# Substitutions in a minibinder against a Flavobacterium DUF6150 family protein

The starting design is a 77-residue helical minibinder that rests its second and third helices against a DUF6150 family protein from Flavobacterium. Every structure and effect on binding described here comes from computation, not experiment.

Target sequence: MKKILFTTCFLISFCGYSQEYHIDNTNINSFKVYEVNAPEQADVFVFFVKNKGQINKKYCWFIGKRTATSSPIRYVYFPQQADLKIYRVKIKEQAGYKKGG

Starting binder sequence: NNLKEKIEKIIIKIVKKITFKLIENAKSSSTVYLIVSIADDIIVFLLGKTDNPKIKRKLEKLAKKIAKKAMKRLKKL

Folding the sequences together gives this model.
């Protein structure tokens, strides 16, 4: 019994790292995102790719139709509501976590 | 049907009226953000419960109106 719980946690860790999202404004559990206009206000820089085949590193996001591998997100109206504040960049090499100071 | 749609429209009007009243009476920005977060969660829940495109559109418009009302209140605080 204890080994089953440990195994389940390990399998969940393998499944969770897609940079592939779909917008779902009907799901209360959707990850809440706010896009800021200034890089100093962001938690992380994100580069948006045109298809999921172009995802080649963390924070290269593809937003498309719901699929078996996509995770739900929704955009919120105030940064105070967001789980993550992102700054959209135009150069893939700039994608990544913003360093605090 | 027509009755379900009428009930859904009434629910939207009640959510709007209560949310706007709470925003107008909020005395701090923290209270405004809390009200908006609760209203957004209610709207997301209702969006998941209806298949009627008219009702979905009204709910999406309500979310925008709530955000606009909240922005105006925040400027006064």

The site is made mostly of loops. On binder helix 2, V44 and L47 lie against the target loop running from N25 to I28. Binder D41 forms a salt bridge with target R74, and binder D40 and Y33 hydrogen-bond to target Q81 and Q80, respectively. A second target loop presents two aromatic rings: Y77 meets binder K64 and A67, while F78 sits among binder Y33, V36, A70, M71 and L74.

Each mutant is built on and compared with the baseline, the best design so far.

## 1. S37T, D40L, A67L

The S37T, D40L, A67L mutant is predicted to bind far worse than the starting design, which remains the baseline. Originally, binder S37 grazes target Q81, binder D40 hydrogen-bonds to it, and binder A67 rests on target Y77. The mutant has no reliable docked position. Leucine cannot make the aspartate's hydrogen bond, a plausible cost, but the three effects cannot be separated.

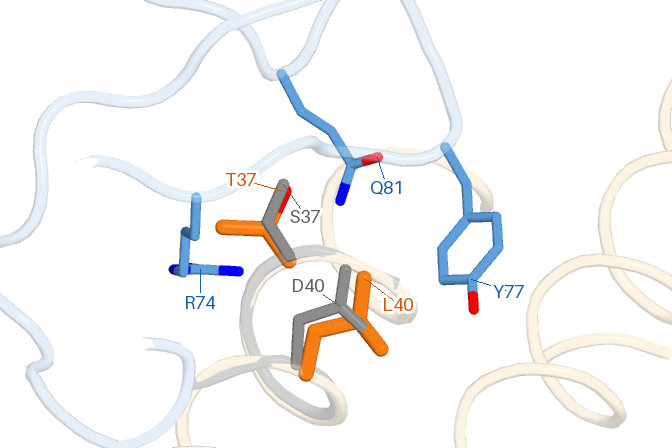
Binder D40L and S37T overlaid on the baseline pose, with old side chains gray, new ones orange, and target R74, Y77 and Q81 blue. The close-ups each come from a single predicted structure, whose polar contacts are dashed; the text goes by what most predictions agree on, which may be fewer bonds.

## 2. S37L, G48Y

Consider S37L with G48Y. Predicted affinity drops sharply, and neither is kept. Binder S37 and G48 only brush target Q81 and T26, respectively, and the mutant cannot be placed with confidence. Both substitutions add bulk to helix 2, so crowding is one possible cause.

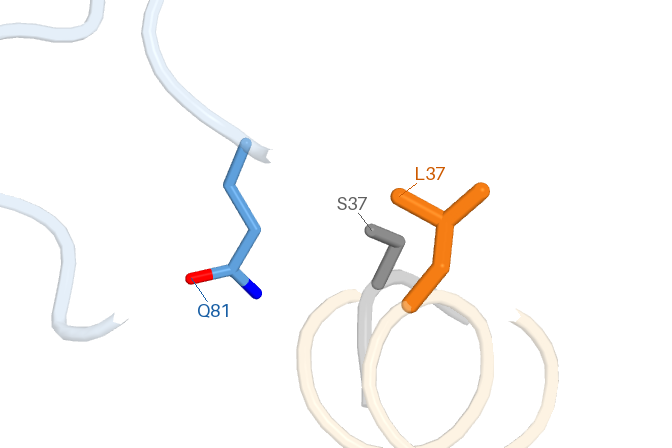
Binder S37L beside target Q81.

## 3. A67V

For the A67V mutant, the computed strength of binding grows, and it becomes the baseline. Like the alanine, this helix 3 valine lies against target Y77, and its two extra methyl groups probably cover the ring more fully. Elsewhere, binder D40 gains a salt bridge with target R74, while binder Y33 loses its hydrogen bond to target Q80, so a small shift across the interface may also contribute.

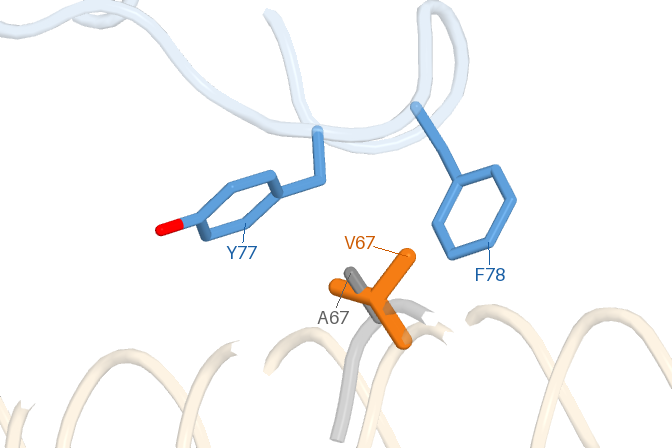
Binder A67V with target Y77 and F78.

## 4. K58L

The K58L mutant is expected to bind about as well as the baseline, and is not carried forward. Neither lysine nor leucine at this helix 3 position keeps contact with the target, which probably explains why trading a charge for a hydrophobic group matters so little.

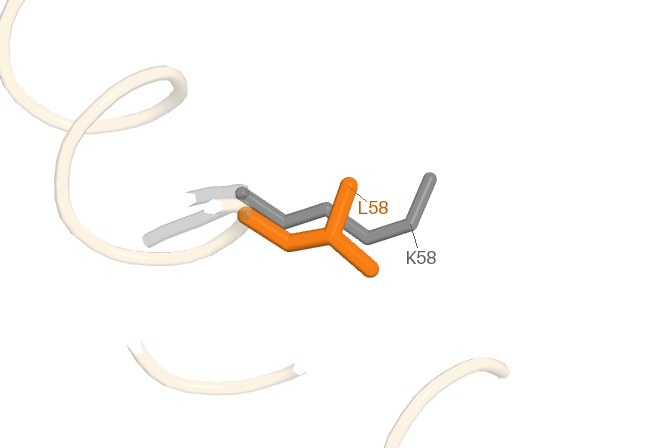
Binder K58L, with no target residue near enough to draw.

## 5. D40I, A70L

With D40I and A70L, modelled affinity is greatly lowered, so the baseline stands. There, binder D40 pairs with target R74 and hydrogen-bonds to target Q81, and binder A70 touches target F78. No dependable arrangement emerges for the mutant. Isoleucine can supply neither polar interaction, and leucine may be too large beside the ring. Either could account for the loss.

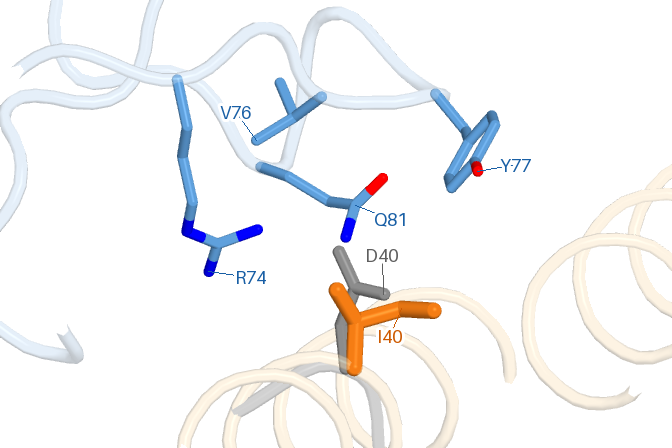
Binder D40I overlaid on the baseline pose, with target R74, V76, Y77 and Q81.

## 6. S37D, V44F

For the S37D, V44F mutant, predicted binding strength shrinks severely, and both substitutions are dropped. Baseline V44 nestles against target T26, N27 and R74, while binder S37 skims target Q81. The mutant's placement is uncertain. Phenylalanine may overfill the valine's space, and a new aspartate near binder D40 and D41 could concentrate too much negative charge.

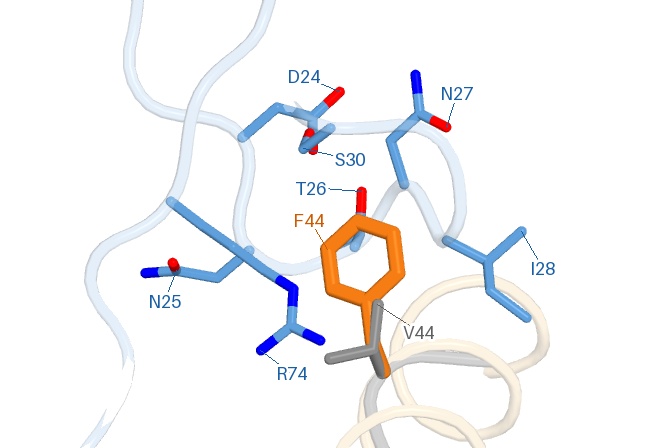
Binder V44F overlaid on the baseline pose, with nearby target residues including N25 to I28 and R74.

## 7. L47K, E60I, V67K

The L47K, E60I, V67K mutant is computed to bind far worse and is set aside. In the baseline, binder L47 touches target T26, binder V67 touches target Y77, and binder E60 has no lasting contact. The mutant finds no convincing fit. Putting a charge in place of the hydrophobic valine against the tyrosine ring may be costly, though that change is not tested alone.

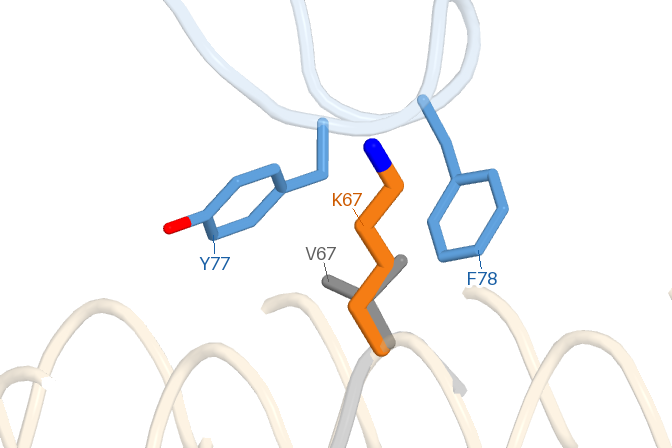
Binder V67K with target Y77 and F78.

## 8. V44A

Consider V44A alone. Expected affinity falls far below that of the baseline, which is retained. Binder V44 contacts target T26, N27 and R74, and with alanine there the binder no longer docks reliably. The valine's branched side chain probably fills space against the loop and the arginine that one methyl group cannot. Even polar residues offer carbon surfaces for this kind of packing.

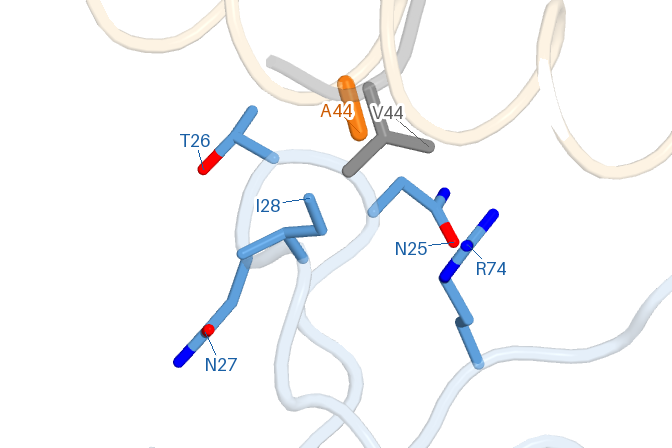
Binder V44A with target N25 to I28 and R74.

## 9. L47K, A63L, K64M

For the L47K, A63L, K64M mutant, predicted binding strengthens, and all three substitutions join A67V in the baseline. Where binder L47 leaned on target T26, K47 lies against target N25 and hydrogen-bonds to its backbone. Loops often leave backbone carbonyls exposed, which suits a long, flexible donor such as lysine.

On helix 3, A63 hardly reached target Y77 and K64 had no steady contact in the preceding baseline. Now L63 and M64 both press hydrophobic side chains against that tyrosine. Binder D41 also gains a salt bridge with target K32. Any of these contacts could help, and no single substitution can be credited.

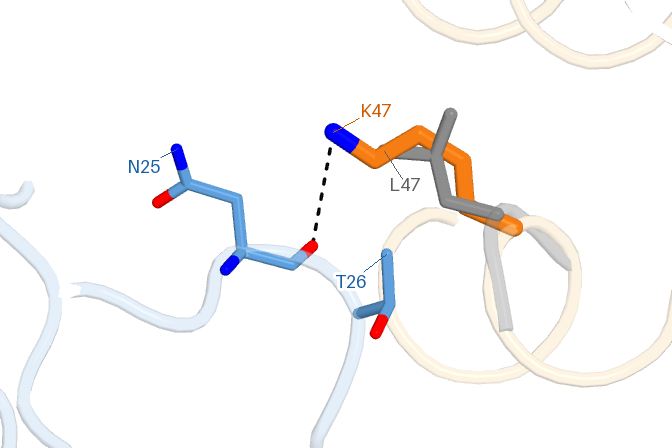
Binder L47K with target N25 and T26.

## 10. K47Y, A70I

The K47Y, A70I mutant is predicted to bind much worse, leaving the baseline unchanged. It gives up the lysine that bonds to the backbone of target N25 and enlarges the alanine beside target F78. With no trustworthy model of the complex, the cause is open: a rigid tyrosine may miss the backbone, or isoleucine may crowd the phenylalanine.

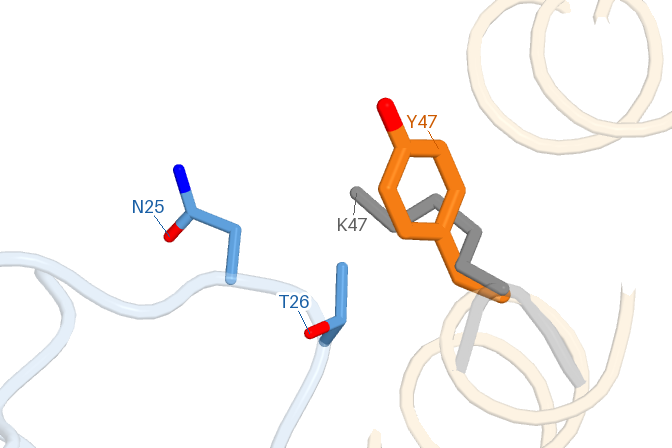
Binder K47Y overlaid on the baseline pose, with target N25 and T26.

## 11. Y33F, K47R, M71I

Take Y33F, K47R and M71I together. Computed affinity is steeply lowered, and none is kept. Binder F33 still contacts target F78 and Q80, and binder I71 meets target F78 as the methionine did. Binder R47, however, rests on target T26 and lacks the lysine's hydrogen bond to target N25. That loss may matter, as may the missing hydroxyl at binder position 33 or the β-branched shape at 71.

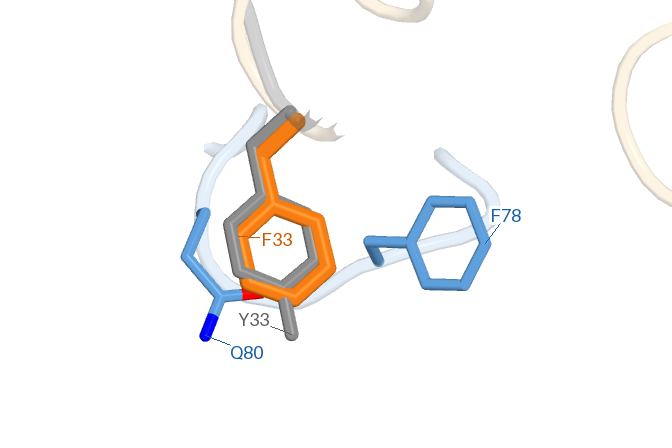
Binder Y33F with target F78 and Q80.

## 12. M64W, V67L, L74M

For the M64W, V67L, L74M mutant, modelled binding weakens greatly, and the baseline holds. Each binder position keeps its target partners: 64 meets Y77, 67 meets Y77 and F78, and 74 meets F78. Yet binder A70 loses contact with target F78. The larger or longer side chains may prop helix 3 away from the rings, touching the same residues with a poorer fit.

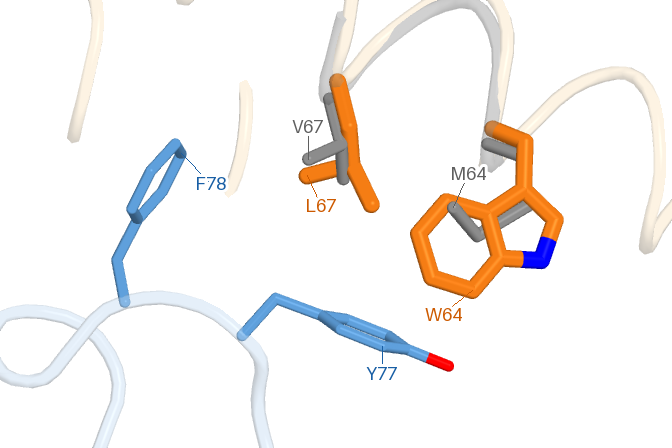
Binder V67L and M64W with target Y77 and F78.

## 13. Y33L, A70W

The Y33L, A70W mutant is expected to bind far worse and is discarded. Baseline Y33 and A70 both contact target F78, and the tyrosine also reaches target Q80. How the mutant would sit is unresolved. Tryptophan may occupy room the target ring needs, while leucine offers less surface than tyrosine.

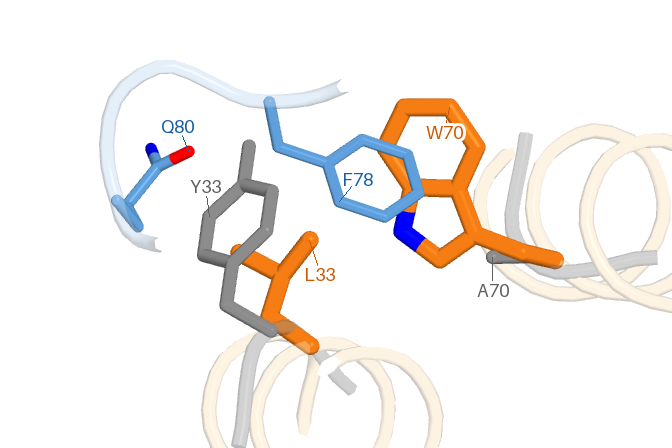
Binder Y33L and A70W with target F78 and Q80.

## 14. D40F, V44M

Consider D40F with V44M. Predicted affinity is much reduced, so the baseline stays. There, binder D40 engages target R74 and Q81, and binder V44 fits against target N25 to I28 and R74. The mutant has no well-defined binding position. Loss of the carboxylate, a poor fit for the longer methionine, or both could be responsible.

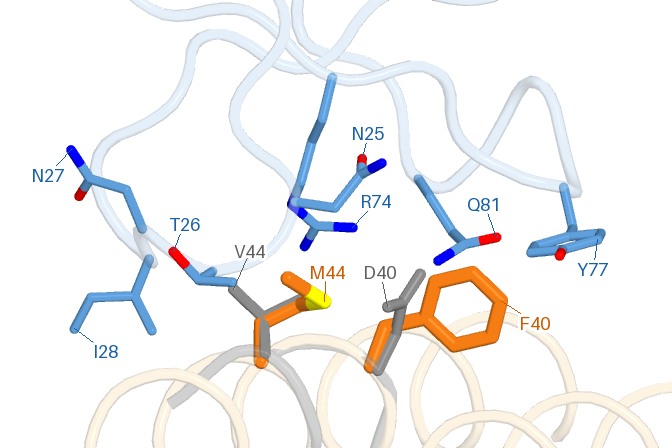
Binder V44M and D40F overlaid on the baseline pose, with target N25 to I28, R74, Y77 and Q81.

## 15. D40H, K47S, M64F

For the D40H, K47S, M64F mutant, computed binding strength shrinks drastically, and nothing is carried forward. Its contacts cannot be assigned reliably. Histidine lacks the negative charge that binder D40 offers target R74, and serine is probably too short to reach the backbone of target N25. Phenylalanine may also adapt to target Y77 less readily than methionine.

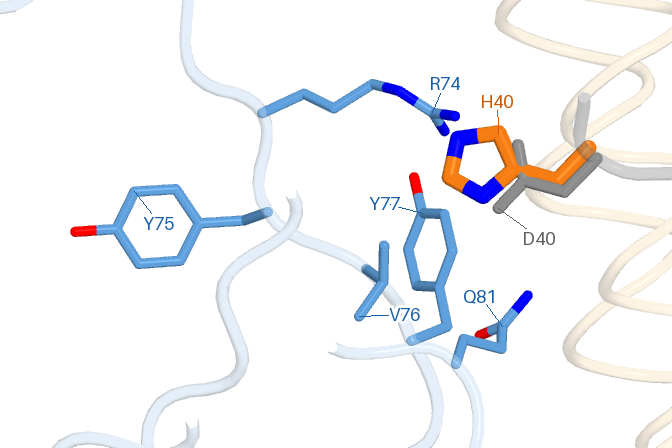
Binder D40H with target R74 to Y77 and Q81.

## 16. V44A, V67A

The V44A, V67A mutant is predicted to bind far worse, so both valines remain. Binder V44 contacts target N25 to I28 and R74, and binder V67 spans target Y77 and F78. Trimming both leaves no credible docking, probably through lost packing. This agrees with mutants 3 and 8, which each favor valine over alanine at one of these positions.

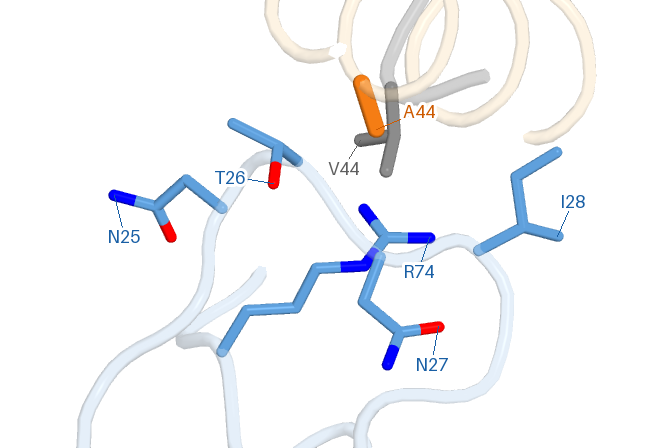
Binder V44A beside target N25 to I28 and R74.

## 17. E24D, L34R

With E24D and L34R, predicted affinity is raised, and this mutant becomes the baseline. Neither binder position, 24 on helix 1 or 34 on helix 2, holds a steady target contact before or after. The only contact change is that binder V44 no longer touches target I28. The contacts do not explain the gain.

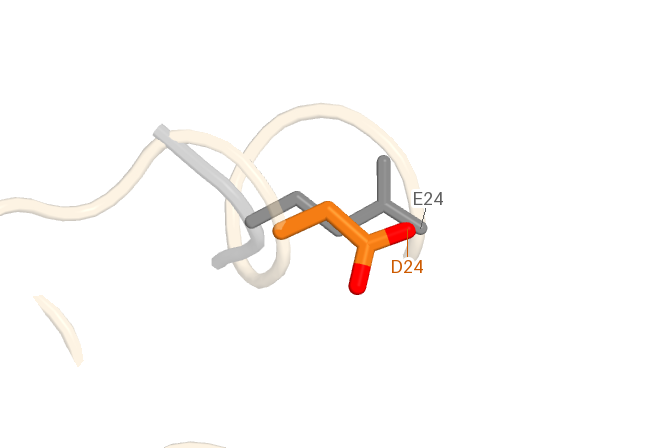
Binder E24D, with no target residue near enough to draw.

## The resulting design

Mutant 17 is the best overall and is predicted to bind far better than the starting design, with a confidently modelled interface. It carries E24D, L34R, L47K, A63L, K64M and A67V.

Final binder sequence: NNLKEKIEKIIIKIVKKITFKLIDNAKSSSTVYRIVSIADDIIVFLKGKTDNPKIKRKLEKLLMKIVKKAMKRLKKL

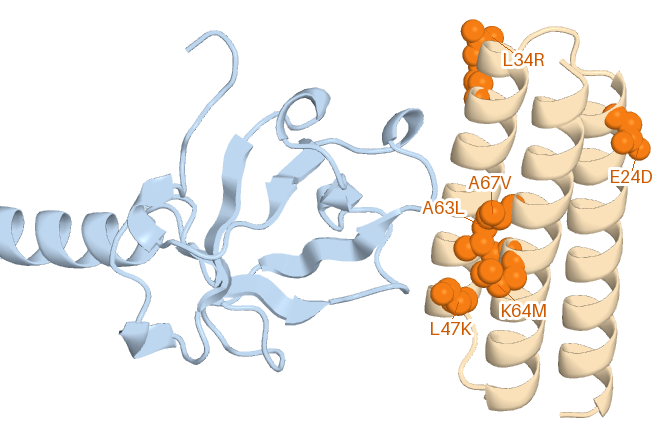
The whole final complex, with the target pale blue, the binder pale orange, and side chains that differ from the start as orange spheres.

## What the target wants from a binder

The predictions favor closely fitted hydrophobic packing around the target's two aromatic rings. Binder L63, M64 and V67 cover target Y77, while binder Y33, V36, V67, A70, M71 and L74 surround target F78. Single substitutions support valine over alanine at binder position 67, and also at 44, against the target loop beginning at N25.

The favored designs pair this packing with polar contacts from helix 2. Acidic binder D40 serves target R74 and Q81, acidic binder D41 serves target K32 and R74, and binder K47 donates a hydrogen bond to the backbone of target N25.

The predictions argue most directly against shrinking binder V44. Every mutant that enlarges it, replaces binder D40 or S37, or adds bulk at binder A70 also fares far worse, although those substitutions always come with others. More bulk is therefore best avoided at binder positions 44 and 70, with medium-sized hydrophobic side chains favored around target Y77 and carboxylates opposite target R74.